Q: The target is a TNase-like domain-containing protein from Robiginitomaculum sp.

Target sequence: MAEVLRVVDGDTVAVRALIWPGHRVEVKVRLAGVNTPELFRPSCDQERALAHTAADFVQAHIGAEVELENVRFGKYAGRVVANIRTASGESLGDLLLSAGLAHKQNDRSGWCALVN

Starting minibinder: QNRIANYAAILAQSEDPEIRKRLDRPLAREFFKYLKEEYPDISDERARRIVRRFRRMIREGGKEGETFEEFIRQ

The predicted pose of the binder on its target:
Amino acid sequence: MAEVLRVVDGDTVAVRALIWPGHRVEVKVRLAGVNTPELFRPSCDQERALAHTAADFVQAHIGAEVELENVRFGKYAGRVVANIRTASGESLGDLLLSAGLAHKQNDRSGWCALVN
Amino acid sequence: QNRIANYAAILAQSEDPEIRKRLDRPLAREFFKYLKEEYPDISDERARRIVRRFRRMIREGGKEGETFEEFIRQ
Repeated sequence: MAEVLRVVDGDTVAVRALIWPGHRVEVKVRLAGVNTPELFRPSCDQERALAHTAADFVQAHIGAEVELENVRFGKYAGRVVANIRTASGESLGDLLLSAGLAHKQNDRSGWCALVN
Repeated sequence: QNRIANYAAILAQSEDPEIRKRLDRPLAREFFKYLKEEYPDISDERARRIVRRFRRMIREGGKEGETFEEFIRQ
């Protein structure tokens, strides 16, 4: 189990993970296999709005404690990539995909309509 | 998928050098036990080599996207 510290954006959360008896580590977890709209450098207003919606959705559904699955090394120190399962047993990535707030990582669809 | 392997990957990505230093030896001991249990035919020498690589990864970080199984195959 890992304690959720804060939602960074729709596909990234900060947690305090219990790594085995007596040890806790703070790390940012990037959701495996999905992309959400970019919160910090959105390409358009629609992406910005969807990014806030995705972050709010995660905040509402993730709960205080989660289980990390299939953990692998992230791009930078202090970050990992993993599946996140809520205390109710739901996959956070699947919840986001079903809500239309994430795309699968191999989906190259954008979040922006063409603008003249 | 092994839970201790998942937590080892999380620790290897920790930015806190004090936590990395404090957990390095205890986690290395547990990881050696894990290797001997999960790979009964592994030699002590190979297991110790994998643990040394793991300790370095704890200090310096790992390769992005590398799975635990890929790390062990070295």

A: All structures and binding effects here are computed predictions, not measurements.

Q: Gain, loss or no change from asparagine in place of the binder's Ile10 and isoleucine in place of Leu11?

A: A predicted loss, so the starting design stays. Both sit in helix 1, where asparagine makes a hydrophobic position polar and isoleucine moves a branch nearer the backbone. Neither design can be placed reliably on the target, so contacts cannot explain the result.

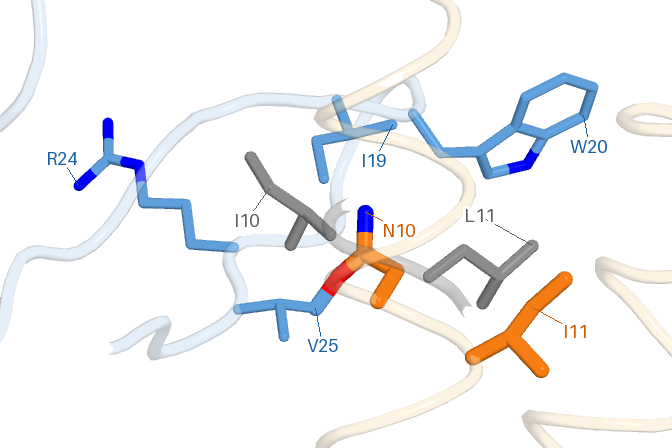
Asparagine in place of Ile10 and isoleucine in place of Leu11 near target Ile19, Trp20 and Val25, with the old binder overlaid on the new pose (old side chains gray, new orange, target blue). Throughout, dashed lines are the polar contacts of just the one model drawn; some don't hold up in repeat predictions, and the text doesn't count them.

Q: How would valine in place of Tyr7 and tryptophan in place of Glu66 change the interaction?

A: They likely wouldn't change predicted binding, and neither is kept. Helix 1 loses an aromatic ring and a loop gains one, but how the binder meets the target remains uncertain.

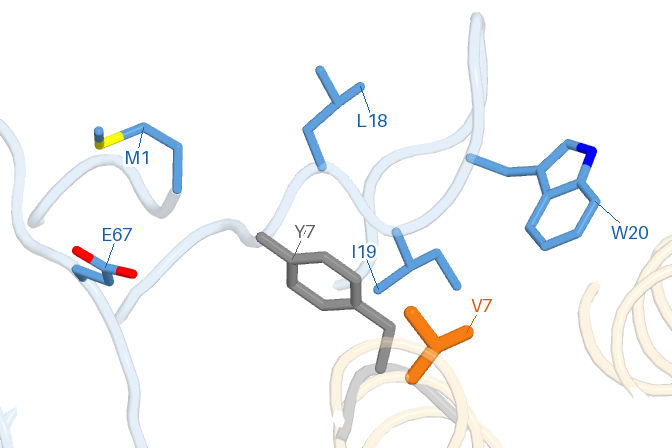
Valine in place of Tyr7, with target Leu18, Ile19 and Trp20.

Q: Which binds more tightly, the starting design or a variant with arginine in place of Asn6 and lysine in place of Ala12?

A: The starting design, by prediction. The variant adds long, positively charged side chains to helix 1, but without a dependable pose, the loss cannot be traced to a contact.

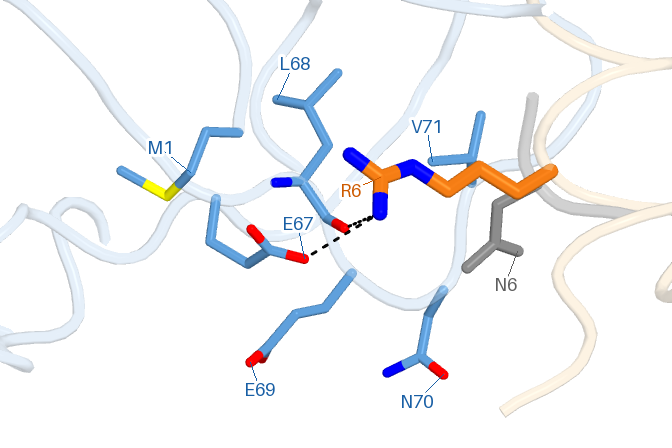
Arginine in place of Asn6, with target Leu68, Glu69, Asn70 and Val71.

Q: With alanine in place of Leu23 and isoleucine in place of Glu66, does the binder become less sticky?

A: No, it is modelled as about equally sticky, and the starting design stays. Trimming one loop residue and making another hydrophobic still leaves the binding mode unresolved.

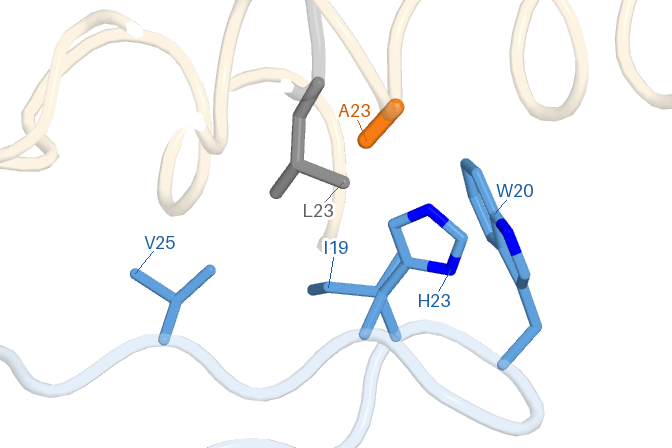
Alanine in place of Leu23, with target Trp20, His23 and Val25.

Q: Is arginine in place of Gln1 a gain, a loss or no change?

A: Essentially no predicted change, so glutamine stays. Extra positive charge at the binder's amino terminus does not settle its position on the target.

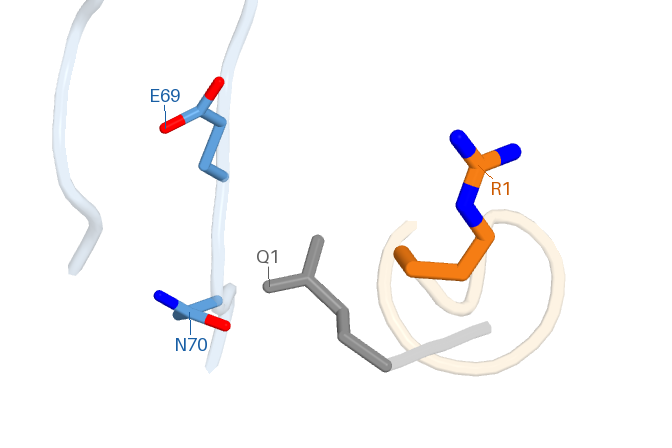
Arginine in place of Gln1, with target Glu69 and Asn70.

Q: What would valine in place of Ala9 do to the interaction?

A: It is predicted to strengthen it greatly, making this the best design so far. The previously uncertain binder now takes a defined position, with Val9 in helix 1 resting against target Val71, Arg72 and Phe73. Valine's extra methyl groups probably fill space on this largely hydrophobic patch that alanine leaves empty, anchoring the helix.

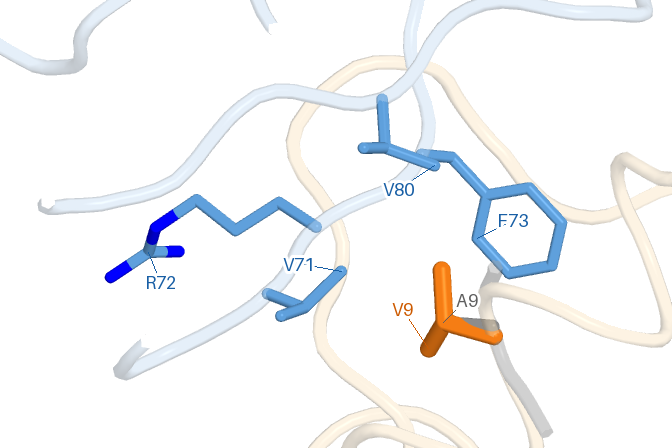
Valine in place of Ala9, with target Val71, Arg72, Phe73 and Val80.

Q: Compare that design with a variant carrying arginine in place of Leu11 and phenylalanine in place of Tyr34. Which binds more tightly?

A: The best design so far, by a wide predicted margin. Its Leu11 in helix 1 lies against target Ile19 and Trp20, and its Tyr34 in helix 3 meets target Trp20 and Pro21. The variant no longer has a reliable pose. Putting a charge against that hydrophobic surface is a plausible cause, though the loss of the tyrosine hydroxyl is not tested separately.

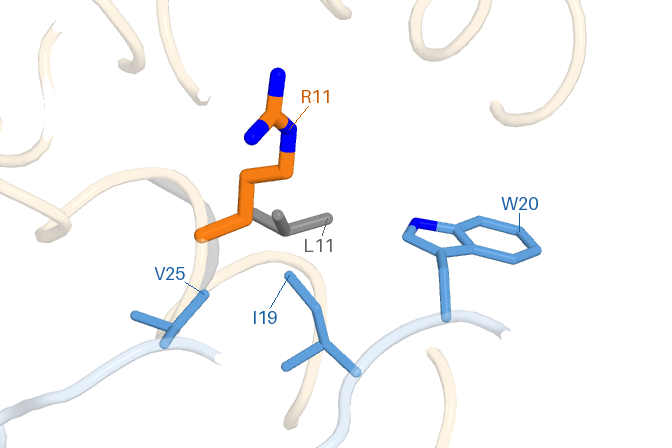
Arginine in place of Leu11, with target Ile19, Trp20 and Val25.

Q: Does leucine in place of both Tyr7 and Tyr34 make the binder less sticky?

A: No, it is predicted to be stickier, and this becomes the best design so far. In helix 1, Tyr7 touches target Ile19 and Trp20, while Leu7 keeps only Ile19. In helix 3, Leu34 keeps target Trp20 but gives up Pro21.

Elsewhere, binder Gln13 gains a hydrogen bond to the backbone of target Gly74. Binder Glu30 loses its hydrogen bond to target His23, and binder Ile10 and Phe31 leave target Val25 and Trp20, respectively. The smaller leucines may let the binder seat better despite those losses, but neither can be credited alone.

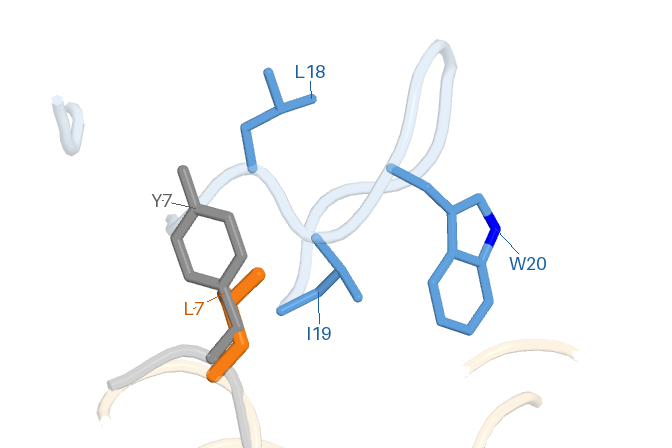
Leucine in place of Tyr7, with target Leu18, Ile19 and Trp20.

Q: Gain, loss or no change from valine in place of Leu7 and alanine in place of Gly61?

A: A computed loss, so both are dropped. Residue 7 still meets target Ile19, and loop residue 61 still only grazes target Phe73. Binder Gln1 even gains contact with target Asn70, and Ile10 with target Ile19 and Val25. The contacts do not explain the decline; valine's lower helix propensity or reduced loop flexibility might.

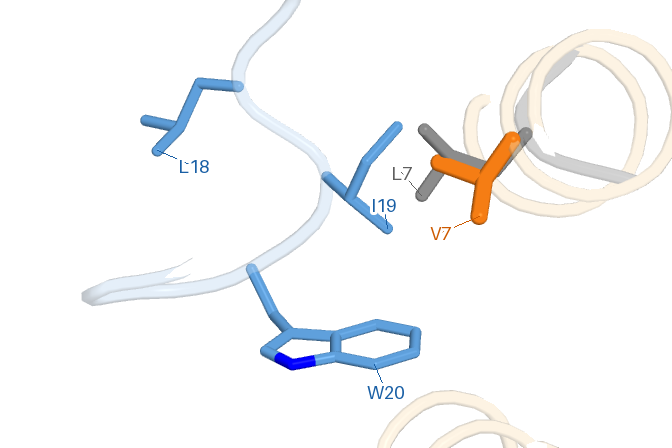
Valine in place of Leu7, with target Leu18, Ile19 and Trp20.

Q: How would alanine in place of Asp24 and glutamate in place of Arg46 affect the interaction?

A: It is expected to stay about the same, and neither is carried forward. These positions, in helices 3 and 4, make no lasting target contact before or after, which may explain their tolerance. Binder Ile10 picks up target Ala17, Ile19 and Val25, while Leu34 loses target Trp20.

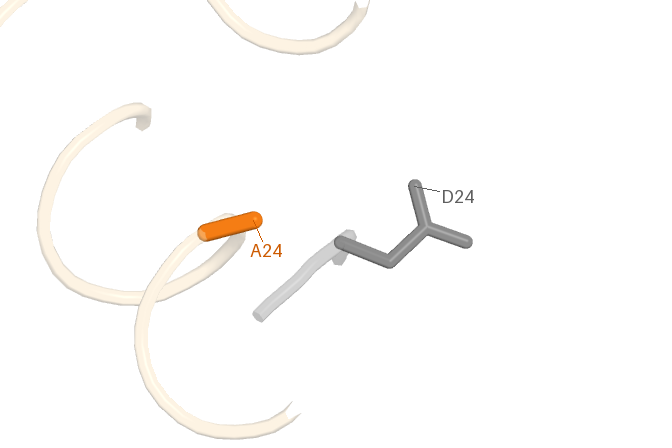
Alanine in place of Asp24, with the old binder overlaid on the new pose and no target residue close enough to draw.

Q: Which holds the target more tightly, the best design so far or a variant with methionine in place of Leu11 and glutamine in place of Met57?

A: The best design so far is predicted to hold far more tightly. Met11 preserves leucine's contacts with target Ile19 and Trp20, but in helix 4, Gln57 loses methionine's contact with target Phe73. Binder Glu66 and Phe71 now meet that ring, while Glu30 and Leu34 leave target Trp20. A polar amide probably covers Phe73 less well than methionine does, although either replacement could contribute.

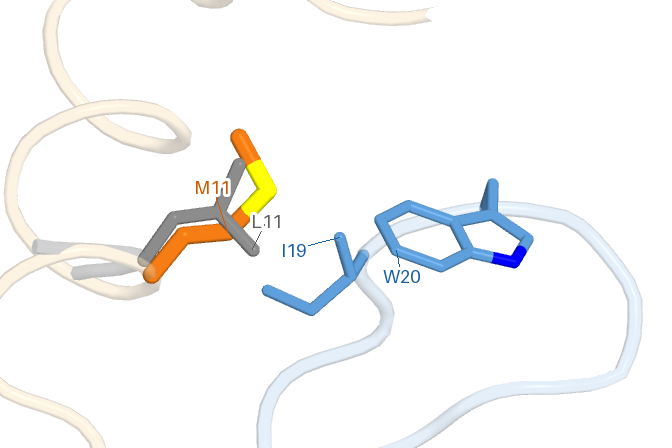
Methionine in place of Leu11, with target Ile19 and Trp20.

Q: With alanine back in place of Val9, is the binder less sticky?

A: Yes, far less sticky in the prediction, so valine stays. Alanine still reaches target Val71 and Phe73, but not Arg72. Binder Ala12 also loses target Phe73, and Leu34 loses target Trp20. New contacts from Gln13 to target Arg79 and Glu66 to target Phe73 do not compensate. This lone reversal supports the idea that valine's bulk helps seat the wider interface.

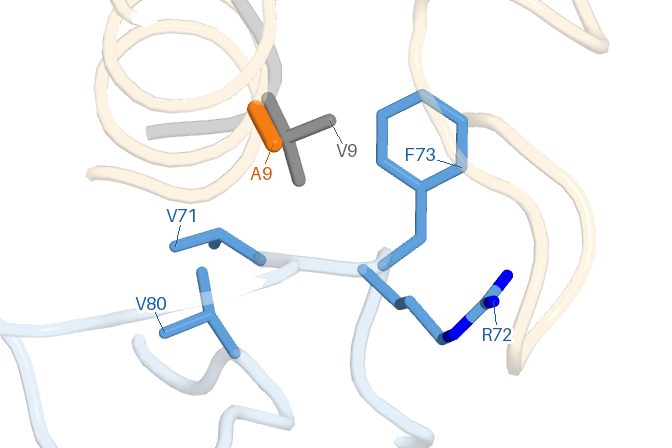
Alanine in place of Val9, with target Val71, Arg72, Phe73 and Val80.

Q: Gain, loss or no change from proline in place of Glu15 and tyrosine in place of the binder's Ile19?

A: A predicted loss, and neither is kept. Loop residue Glu15 lies against target Ala77 and Gly78, whereas proline reaches only Gly78. In helix 2, tyrosine trades isoleucine's packing against target Trp20 and Val25 for contact and a hydrogen bond with target His23. Binder Ile10 gains target Ala17, Val25 and Val27, but the packing lost at the replaced positions may matter more.

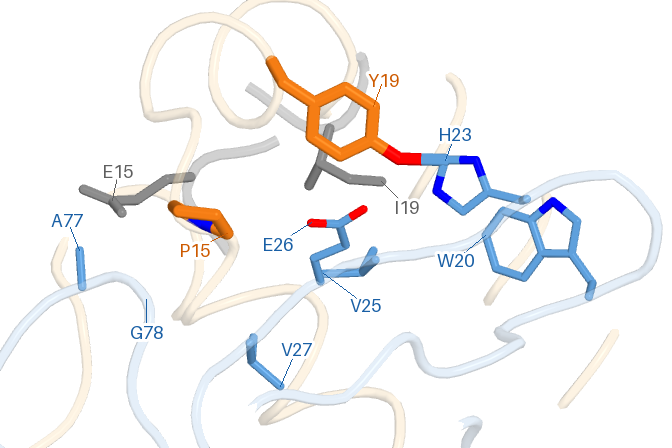
Proline in place of Glu15 and tyrosine in place of binder Ile19, with target Trp20, His23, Val25, Ala77 and Gly78.

Q: How would isoleucine in place of Gly62 and tyrosine in place of Gly65 change the interaction?

A: They are expected to weaken it, so both loop glycines stay. Position 62 only brushes target Phe73 either way. The backbone of Gly65, however, hydrogen-bonds to target Arg72 and the backbone of Phe73, while Tyr65 merely skims Phe73. Binder Gln13 loses its bond to target Gly74, and Leu11 and Leu34 lose target Ile19 and Trp20, respectively, though Ile10 gains packing. Glycine may allow a loop shape that these larger residues resist.

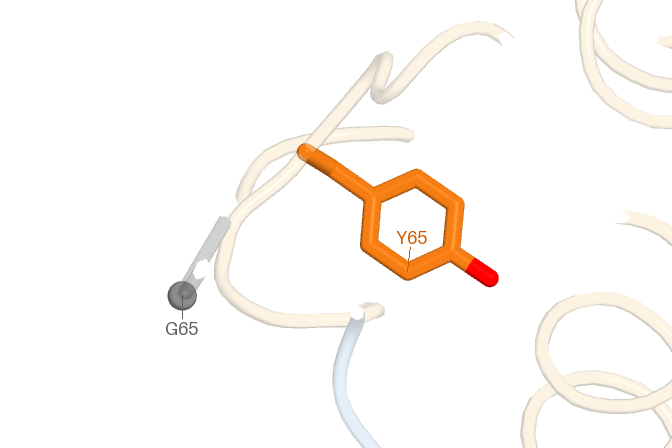
Tyrosine in place of Gly65, with the old binder overlaid on the new pose and no target residue near enough to show.

Q: Compare a variant carrying serine in place of Asn2 and alanine in place of Glu45 with the best design so far. Which binds more tightly?

A: The variant is predicted to, and it becomes the best design so far. Neither position, in the opening loop and helix 4, steadily touches the target before or after, so contacts offer no explanation. Serine might cap the start of helix 1, or alanine might stabilize helix 4.

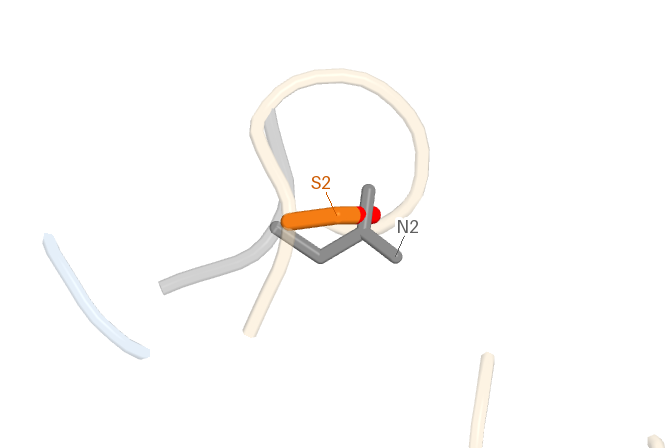
Serine in place of Asn2, with no target residue close enough to draw.

Q: On this background, do proline in place of Glu15 and tyrosine in place of binder Ile19 make it less sticky?

A: Yes, it is modelled as less sticky, and the pair is dropped. Proline again loses target Ala77. Tyrosine hydrogen-bonds to target His23 and this time retains Val25, but still loses Trp20. Binder Asp16, Glu18 and Arg22 also leave target Val25, His23 and Trp20, respectively, while Ile10 gains packing. The lost Ala77 and Trp20 contacts are common to both backgrounds, making them plausible causes.

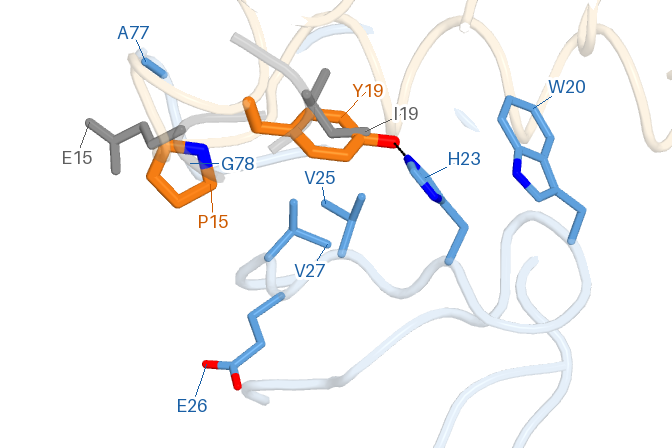
Proline in place of Glu15 and tyrosine in place of binder Ile19, with target Trp20, His23, Val25, Ala77 and Gly78.

Q: Which design is best overall?

A: The one carrying Ser2, Leu7, Val9, Leu34 and Ala45. It is predicted to bind far better than the start, with a confidently modelled interface.

Final sequence: QSRIANLAVILAQSEDPEIRKRLDRPLAREFFKLLKEEYPDISDARARRIVRRFRRMIREGGKEGETFEEFIRQ

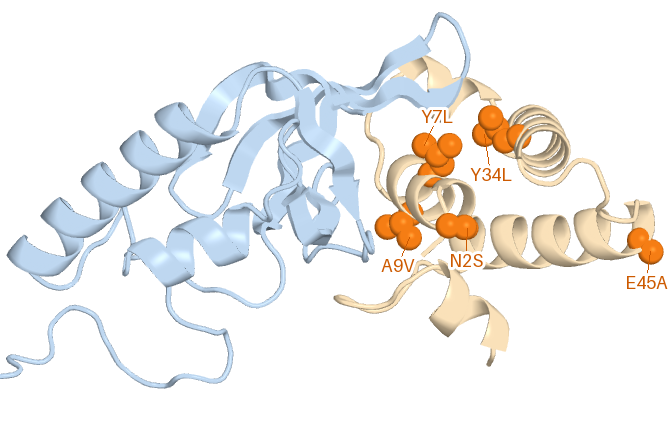
The whole final complex, with the target pale blue, the binder pale orange and side chains that differ from the start as orange spheres.

Q: What does this target want from a binder?

A: The predictions favor hydrophobic cover for two patches. Around target Val71 and Phe73, the clearest preference is valine over alanine at binder position 9, with Ala12 and Met57 also against Phe73. Around target Ile19 and Trp20, they favor medium-sized aliphatic side chains: binder Leu7, Leu11, Ile19 and Leu34.

Polar contacts complete the modelled interface. Binder Asn6 and Gln13 hydrogen-bond to the target's backbone, the backbones of binder Gly65 and Glu66 pair with that of target Phe73, and binder Glu70 forms a salt bridge with target Arg72.

The predictions argue against shrinking Val9. They also caution against arginine at 11, glutamine at 57, proline at 15 with tyrosine at 19, and bulky residues at 62 and 65, although those warnings all come from paired replacements.